# Designing a minibinder against an RNA polymerase sigma factor

Target, an RNA polymerase sigma factor: MADVLESGERERFERLVMPHQDAAFNFARWLLRSRADAEDVTQEAMVRAYRFFRGFRGGDARAWLLQIVRNACYTWLEKNRAVDLTTEFDESIHQQHSGNSPEAAAVAANERDHLMRALESLPPRSREVLVLRELEGCSYKEIAAIASVPIGTVMSTLARARERLQQVLSRSTGRAAAGTPVRRDGGAL

Starting binder: SPFGPQFTPEEVRELERQFDEALARLNAAVEEARRRAAASEDPTEAKREIDRLQGEKIRLVMLILLN

This is the structural model for those sequences.
């Protein structure tokens, strides 16, 4: 009773907000880079969304939920700021590469790895905006609302992030072509 | 589901193969769109297609990283 959406309000929450739970988790996972922390923060965010659903004015429920998730993630990050002396983004969950693969497989894996590293190296604001756009399909307007920045800031941040990733993609594609080795170029090995 | 299953080593190999093949197809599509943009009097549509395709590549890698 106390927590406490009435039956009609609960049905509306389940219809409008619950379908976005996977998006909420994916967003938290990208911000926190730890699966366990993302699970905990997403659960906290869903509880907050349930408690505050009466204040939801209508409109874009996904953007509304992702704003709550973002706030929970940054609160978590600020709480853990004093222990941020280590780079933990790809420590314990990092998976080994395949071993001595054939050259074609190694080239493909190398391109994939370069993109992964580039995504992980983006400034937090750039990564946040890119994830909302590319992974969750949010409009520029939705991203601006979620991140509480002007839409022009969203557009410029996205352009910069894409430029950085495109530089990696161009270098990886060129390096992939040039990395065909020993047999062709006569020297690069 | 947010808690996707554990994969066997063989399943991981197959997923990596599928991702690399999809990435190669996206790269080819980007190159085709670039040729259309260079040949076009008004390249606006082709440039939008390039942006969309580059987003699909980034999305593909993001999905791998969520694993």
């Amino acid at each position: 009773m106390a927590d406490v959406l009435e039956s009609g309000e609960r049905e509306r929450f389940e219809r409008l907000v619950m379908p976005h739970q996977d998006a909420a988790f994916n967003f938290a996972r990208w911000l926190l880079r730890s699966r366990a922390d993302a699970e905990d923060v997403t659960q906290e965010a869903m509880v907050r969304a349930y408690r505050f659903f009466r204040g939801f004015r209508g409109g874009d429920a996904r953007a509304w939920l992702l704003q709550i998730v973002r706030n929970a993630c940054y609160t978590w990050l600020e709480k853990n700021r004093a222990v941020d002396l280590t780079t933990e983004f790809d420590e314990s969950i990092h998976q080994q590469h395949s071993g001595n693969s054939p050259e074609a497989a190694a080239v493909a894996a190398n391109e994939r790895d370069h993109l992964m590293r580039a995504l992980e190296s983006l400034p937090p604001r750039s990564r946040e905006v890119l994830v909302l756009r590319e992974l969750e399909g949010c409009s520029y307007k939705e991203i601006a609302a979620i991140a509480s920045v002007p839409i022009g800031t969203v557009m410029s941040t996205l352009a910069r992030a894409r430029e950085r990733l495109q530089q990696v993609l161009s270098r990886s594609t060129g390096r992939a072509a040039a990395g065909t080795p020993v047999r062709r170029d006569g020297g690069a090995l | 589901s947010p808690f996707g299953p554990q994969f066997t080593p063989e399943e991981v190999r197959e997923l990596e193969r599928q991702f690399d093949e999809a990435l190669a197809r996206l790269n080819a599509a980007v190159e085709e769109a670039r040729r259309r943009a260079a040949a076009s009097e008004d390249p606006t549509e082709a440039k939008r297609e390039i942006d969309r395709l580059q987003g699909e590549k980034i999305r593909l890698v993001m999905l791998i990283l969520l694993n």

Every structure and effect on binding here is a computed prediction, plausible but not measured.

## The faces of the two helices

Step 1. What do N27R in binder helix 1 and R59L in helix 2 do to the starting design?

Result: The pair is predicted to be damaging, so the start remains the running best. N27 hydrogen-bonds to target E111, while R59 grazes target E134 and L135. The variant cannot be placed reliably, leaving the responsible substitution unknown.

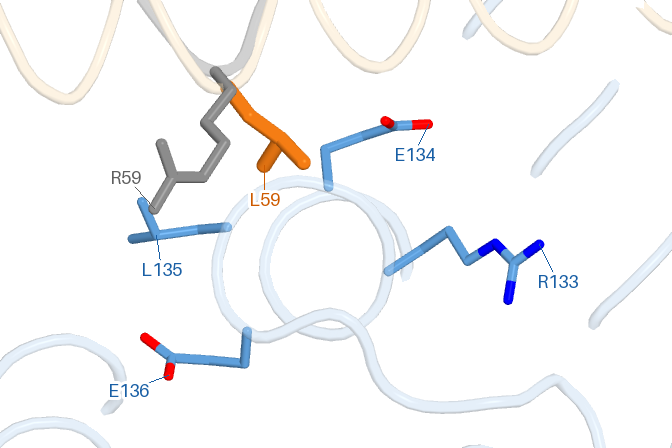
R59L overlaid on the earlier pose near target R133, E134 and L135, with the old side chain gray, the new one orange and target residues blue. Throughout, dashed lines are the polar contacts of just the one model drawn; the text follows the consensus of the predictions, so the two can differ.

Step 2. How does the binder respond to Q54S and V61K in helix 2?

Result: The modelled interface deteriorates, and both are dropped. Q54 rests against target L169, and V61 against target L115, M116 and L119. A lysine's charge plausibly clashes with that hydrophobic patch, but the new pose is uncertain and Q54S may contribute.

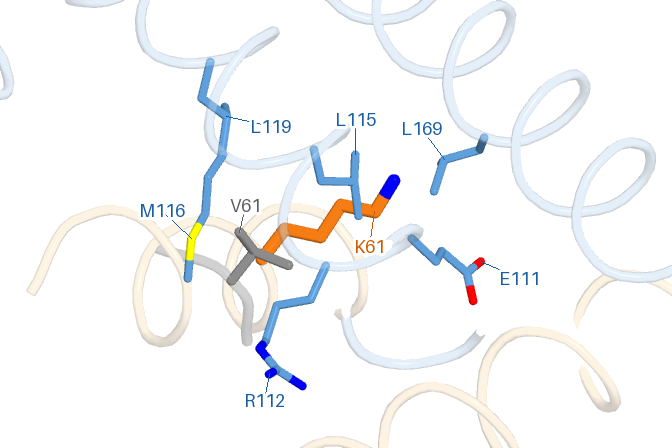
V61K overlaid on the earlier pose near target L115, M116 and L119.

Step 3. What follows from K57I, also in helix 2?

Result: It is predicted to be advantageous and joins the running best. K57 lies against target L169, whereas isoleucine only brushes target L115 and L169. The pose shifts: binder F3 gains target Q21, F25 and a backbone hydrogen bond to R35, while binder N27 loses target E111 and binder I64 loses target R112. Removing a charge beside leucines may favor this new seating.

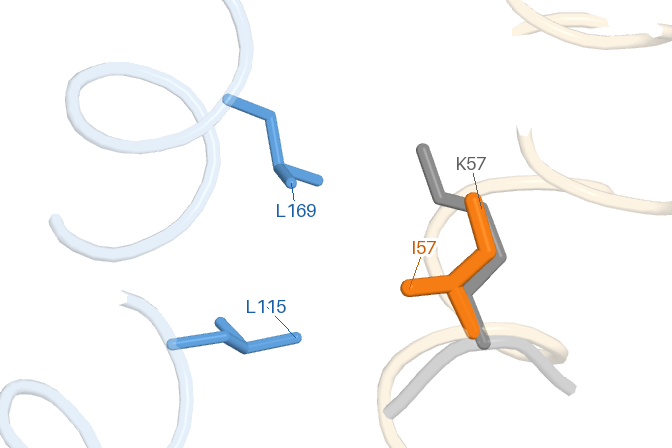
K57I with target L115 and L169.

## The chain ends and helix 2

Step 4. What about G4V in the binder's opening loop, with L66K at the end of helix 2?

Result: Both are predicted to be tolerated, but neither is kept. Valine, like glycine, skims target R35. K66 retains leucine's contacts with target R29 and W30, perhaps through its long hydrocarbon stem, but loses target N26.

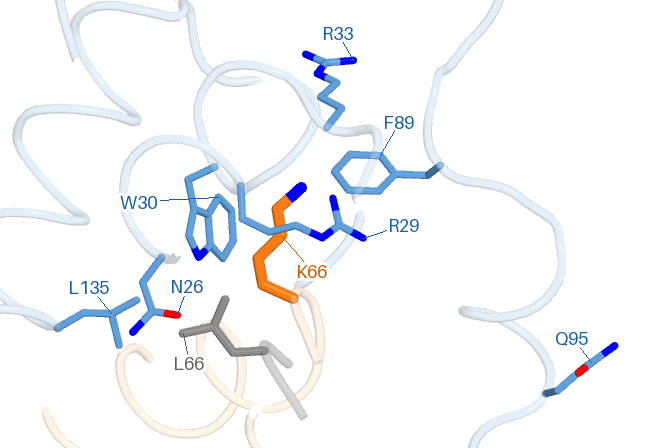
L66K with target N26, R29 and W30.

Step 5. Does N67L, at the binder's C-terminus, matter?

Result: The modelled interface deteriorates, so N67 stays. Asparagine lightly touches target R35, and leucine finds no lasting partner. Binder F19 and L23 also lose target E111, and binder I58 loses target E134. The local contacts do not explain these distant losses.

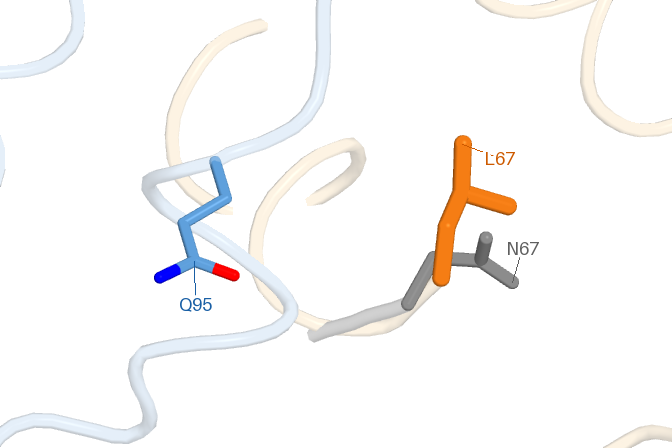
N67L with target Q95.

Step 6. What happens with L63N in helix 2?

Result: This substitution is predicted to be damaging and is discarded. L63 sits against target L135, which asparagine scarcely reaches, and the binder adopts a different pose. The hydrophobic pairing probably helps hold the helix in place.

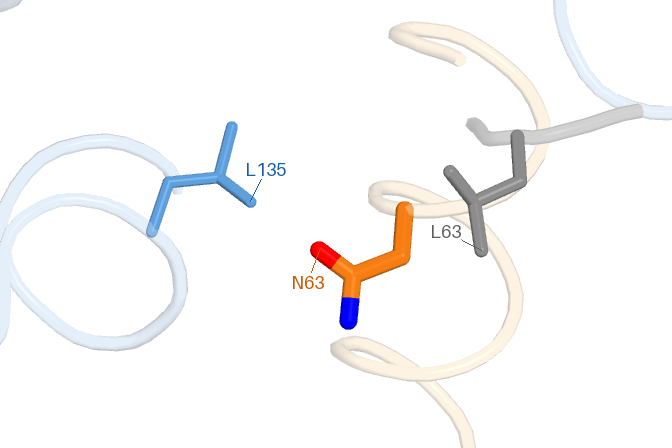
L63N with target L135, the old binder overlaid on the new pose.

Step 7. How do S1H at the binder's N-terminus and I58M in helix 2 fare?

Result: The modelled interface holds level, and the running best is unchanged. H1 gives up serine's hydrogen bond to target E39. M58 meets target E134 and L165 just as isoleucine does, suggesting room for another hydrophobic shape.

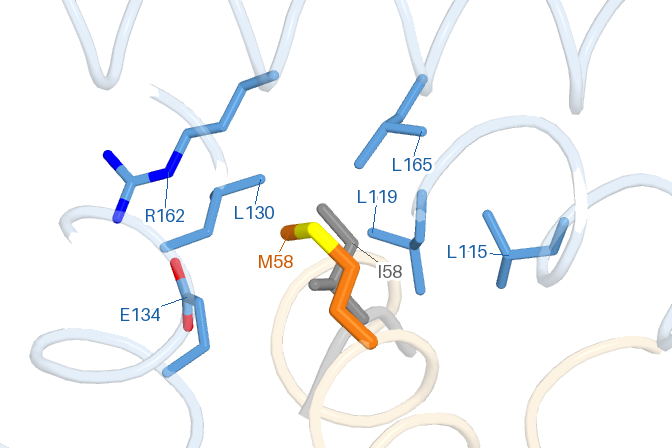
I58M with target L130, E134 and L165.

## Helix 1 and the middle of helix 2

Step 8. What is the effect of F19M in helix 1 with R59E in helix 2?

Result: Predicted to be damaging, the pair is set aside. F19 lies against target E111 and R112, but methionine only grazes R112. R59 leans on target E134, whereas E59 makes faint contact with E134 and L135. Binder L26 gains target L169, while binder V61 and M62 lose target M116 and L119, respectively. Either the missing ring or an acid facing an acid could be responsible.

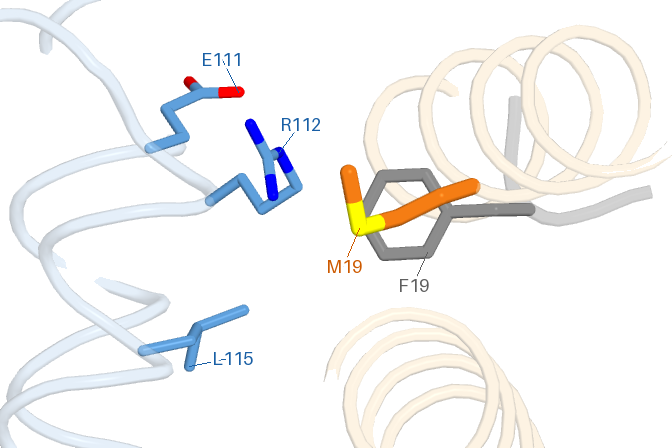
F19M with target E111, R112 and L115.

Step 9. And S1Y at the N-terminus with E16Y in helix 1?

Result: The pair is predicted to be tolerated, without displacing the running best. Y1 loses the hydrogen bond to target E39, which again seems dispensable. Y16 rests against target R112, as glutamate does.

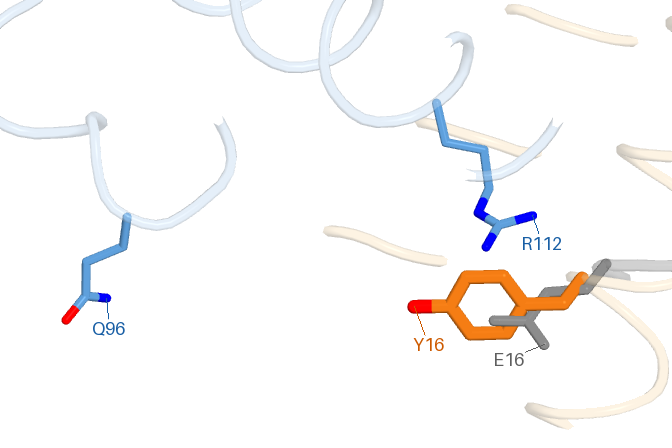
E16Y with target Q96 and R112.

Step 10. What do the helix 2 neighbors Q54V and G55R do?

Result: The modelled interface improves, and both are carried forward. V54 gives up glutamine's hydrogen bond to target Q166 but contacts Q166 and L169. Where glycine hardly reaches target E134, R55 forms a salt bridge with it and lies along target R162, despite the positive charges of R162 and nearby R133. Binder L26 and I57 settle against target L169, while binder V61 loses target M116. The bridge, the hydrophobic cluster or both may account for the gain.

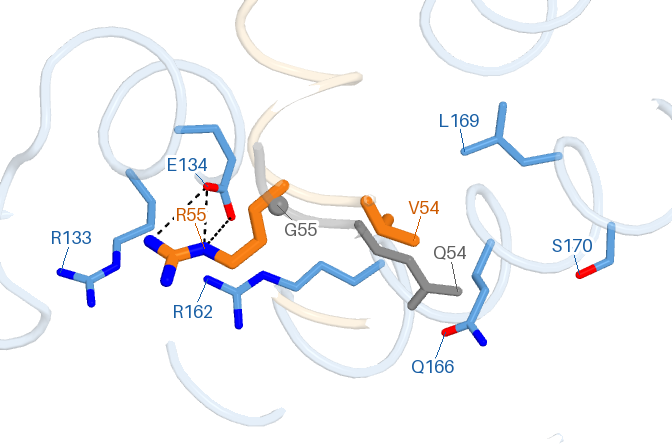
Q54V and G55R with target R133, E134, R162, Q166 and L169.

Step 11. What comes of S1M at the N-terminus with V54L in helix 2?

Result: The prediction is essentially unchanged, so S1 and V54 remain. M1 has no stable contact to replace serine's with target E39. L54 keeps target Q166 but trades L169 for R162, and binder L26 and I57 also lose target L169, at no evident net cost.

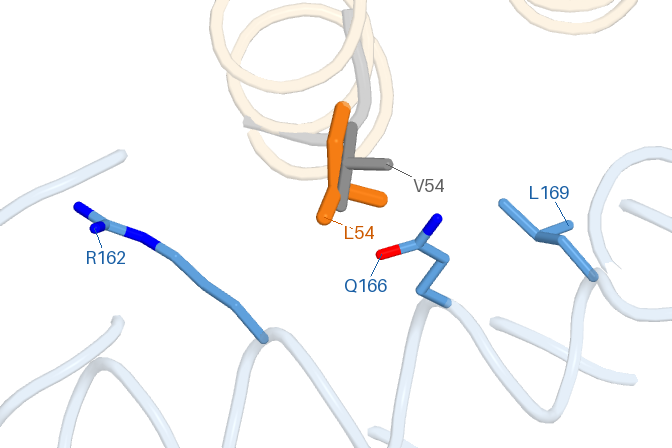
V54L with target R162, Q166 and L169.

Step 12. How do D20L and L26F, both in helix 1, affect the design?

Result: They are predicted to be advantageous and enter the running best. D20 skims target A108 and R112, while leucine fits against target A104 and A108. F26 keeps leucine's contact with target L169 and adds Q166, although binder V54 loses L169. Both cover more target surface, but this step cannot divide the credit.

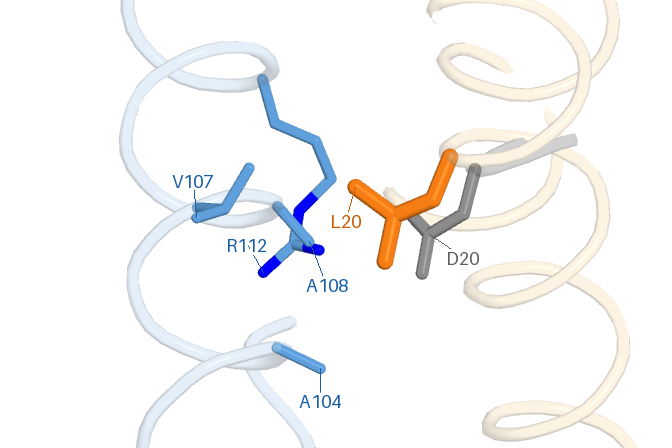
D20L with target A104, A108 and R112.

## Helix 1 and the far end of helix 2

Step 13. What happens with L65F and L66E at the end of helix 2?

Result: Both are predicted to be tolerated, and the running best stands. F65 keeps leucine's contacts with target I93 and M116, adding W30 and a backbone hydrogen bond to R29. L66 lies against target N26, R29 and W30. E66 instead hydrogen-bonds to N26 and W30, contacts L135, and moves its backbone bond from target R35 to R29. Binder Q6 also bonds to target N26, yet these extra bonds bring no net gain.

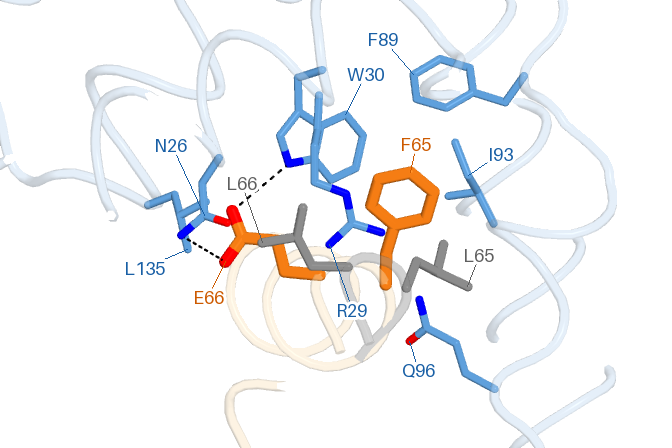
L65F and L66E with target N26, R29, W30, I93 and L135.

Step 14. What does the helix 1 reversal L20D do?

Result: The modelled interface fares about the same, and L20 is retained. Aspartate swaps leucine's fit against target A104 and A108 for glancing contact with A108 and R112. Since this costs little, L26F probably supplies most of the gain in step 12.

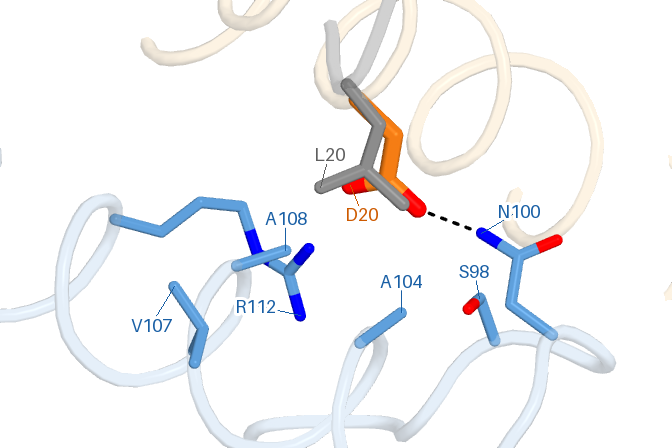
L20D with target A104, A108 and R112.

Step 15. What about E16W in helix 1 with I58L in helix 2?

Result: The modelled interface deteriorates sharply, and neither is kept. W16 contacts target H94, A108, A109 and R112 but sacrifices glutamate's salt bridge to R112. L58 keeps target L130 and L165 and exchanges E134 for L119, while binder L23 gains target A108. Y16 and M58 are tolerated in earlier steps, so the trouble may be these particular shapes, though neither is tested alone.

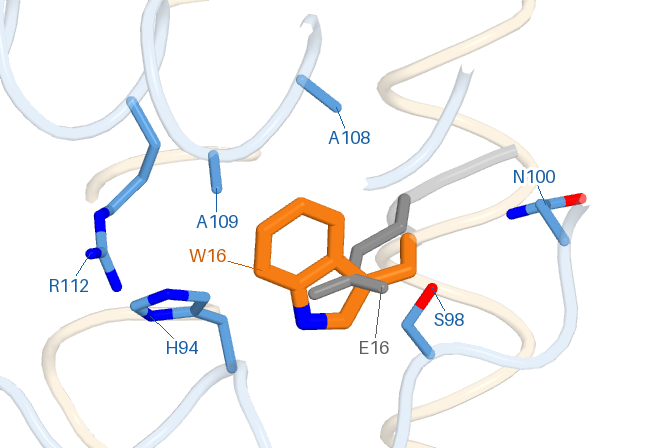
E16W with target H94, A108, A109 and R112.

Step 16. How does F19D in helix 1 fare?

Result: It is predicted to be severely damaging, so F19 stays. The ring spans target A108, E111 and R112, and with aspartate no dependable pose emerges. A short acid presumably cannot cover that surface and may repel E111.

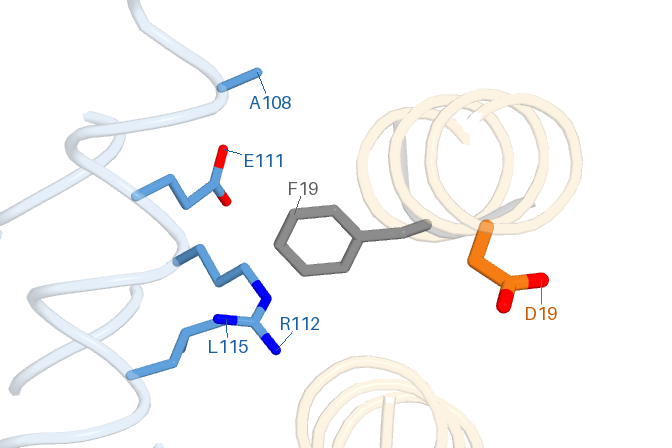
F19D with target A108, E111 and R112.

Step 17. What follows from E31L in helix 1 with L65G in helix 2?

Result: The modelled interface improves, and both are adopted. Binder position 31 has no lasting target contact before or after. L65 rests on target I93 and M116, while glycine only brushes target R29, W30 and M116. Binder V61 gains target M116 and L119. Losing bulk may let the helix settle closer, but an indirect effect of E31L cannot be excluded.

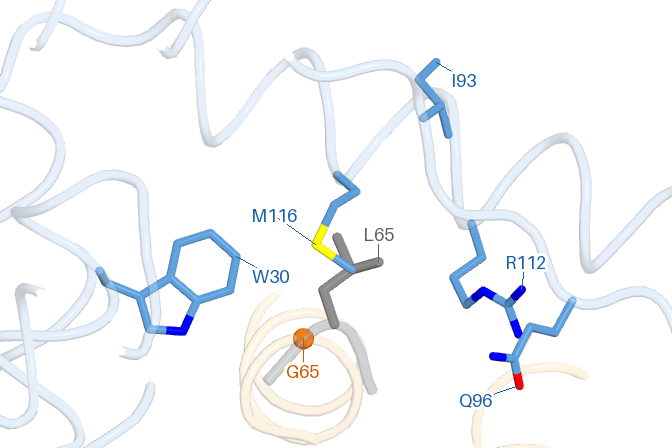
L65G with target W30, I93 and M116.

## What the target asks of a binder

The overall best carries D20L, L26F, E31L, Q54V, G55R, K57I and L65G. Its interface is confidently modelled and predicted to be far better than the starting one.

Best design: SPFGPQFTPEEVRELERQFLEALARFNAAVLEARRRAAASEDPTEAKREIDRLVREIIRLVMLIGLN

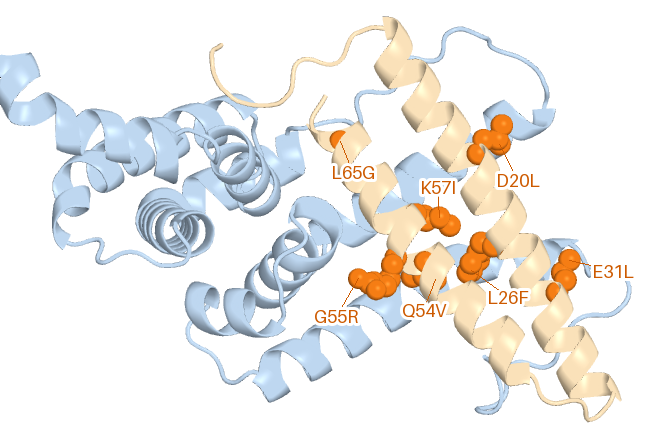
The final complex, with the target pale blue, the binder pale orange and side chains that differ from the start as orange spheres.

The predictions favor a hydrophobic face on binder helix 2. I58, V61 and M62 cover target L115, M116, L119, L130 and L165, with M62 also reaching target W30 and V131. Binder L63 pairs with target L135, and binder I57 with target L169. Beside this face, arginines at binder 55 and 59 meet target E134, though neither is tested alone.

On helix 1, the predictions favor aromatic rings: F19 over target A108, E111 and R112, and F26 against target Q166 and L169. Binder E16 supplies a salt bridge to target R112, and F3 in the opening loop lies against target Q21 and F25.

Binder positions 1, 20 and 66 appear permissive, and 65 needs no bulky side chain. The predictions argue against F19D, L63N and N67L and, with the blame unassigned, against the pairs N27R/R59L, Q54S/V61K, F19M/R59E and especially E16W/I58L. Above all, they favor keeping charged and polar side chains off the hydrophobic contact positions.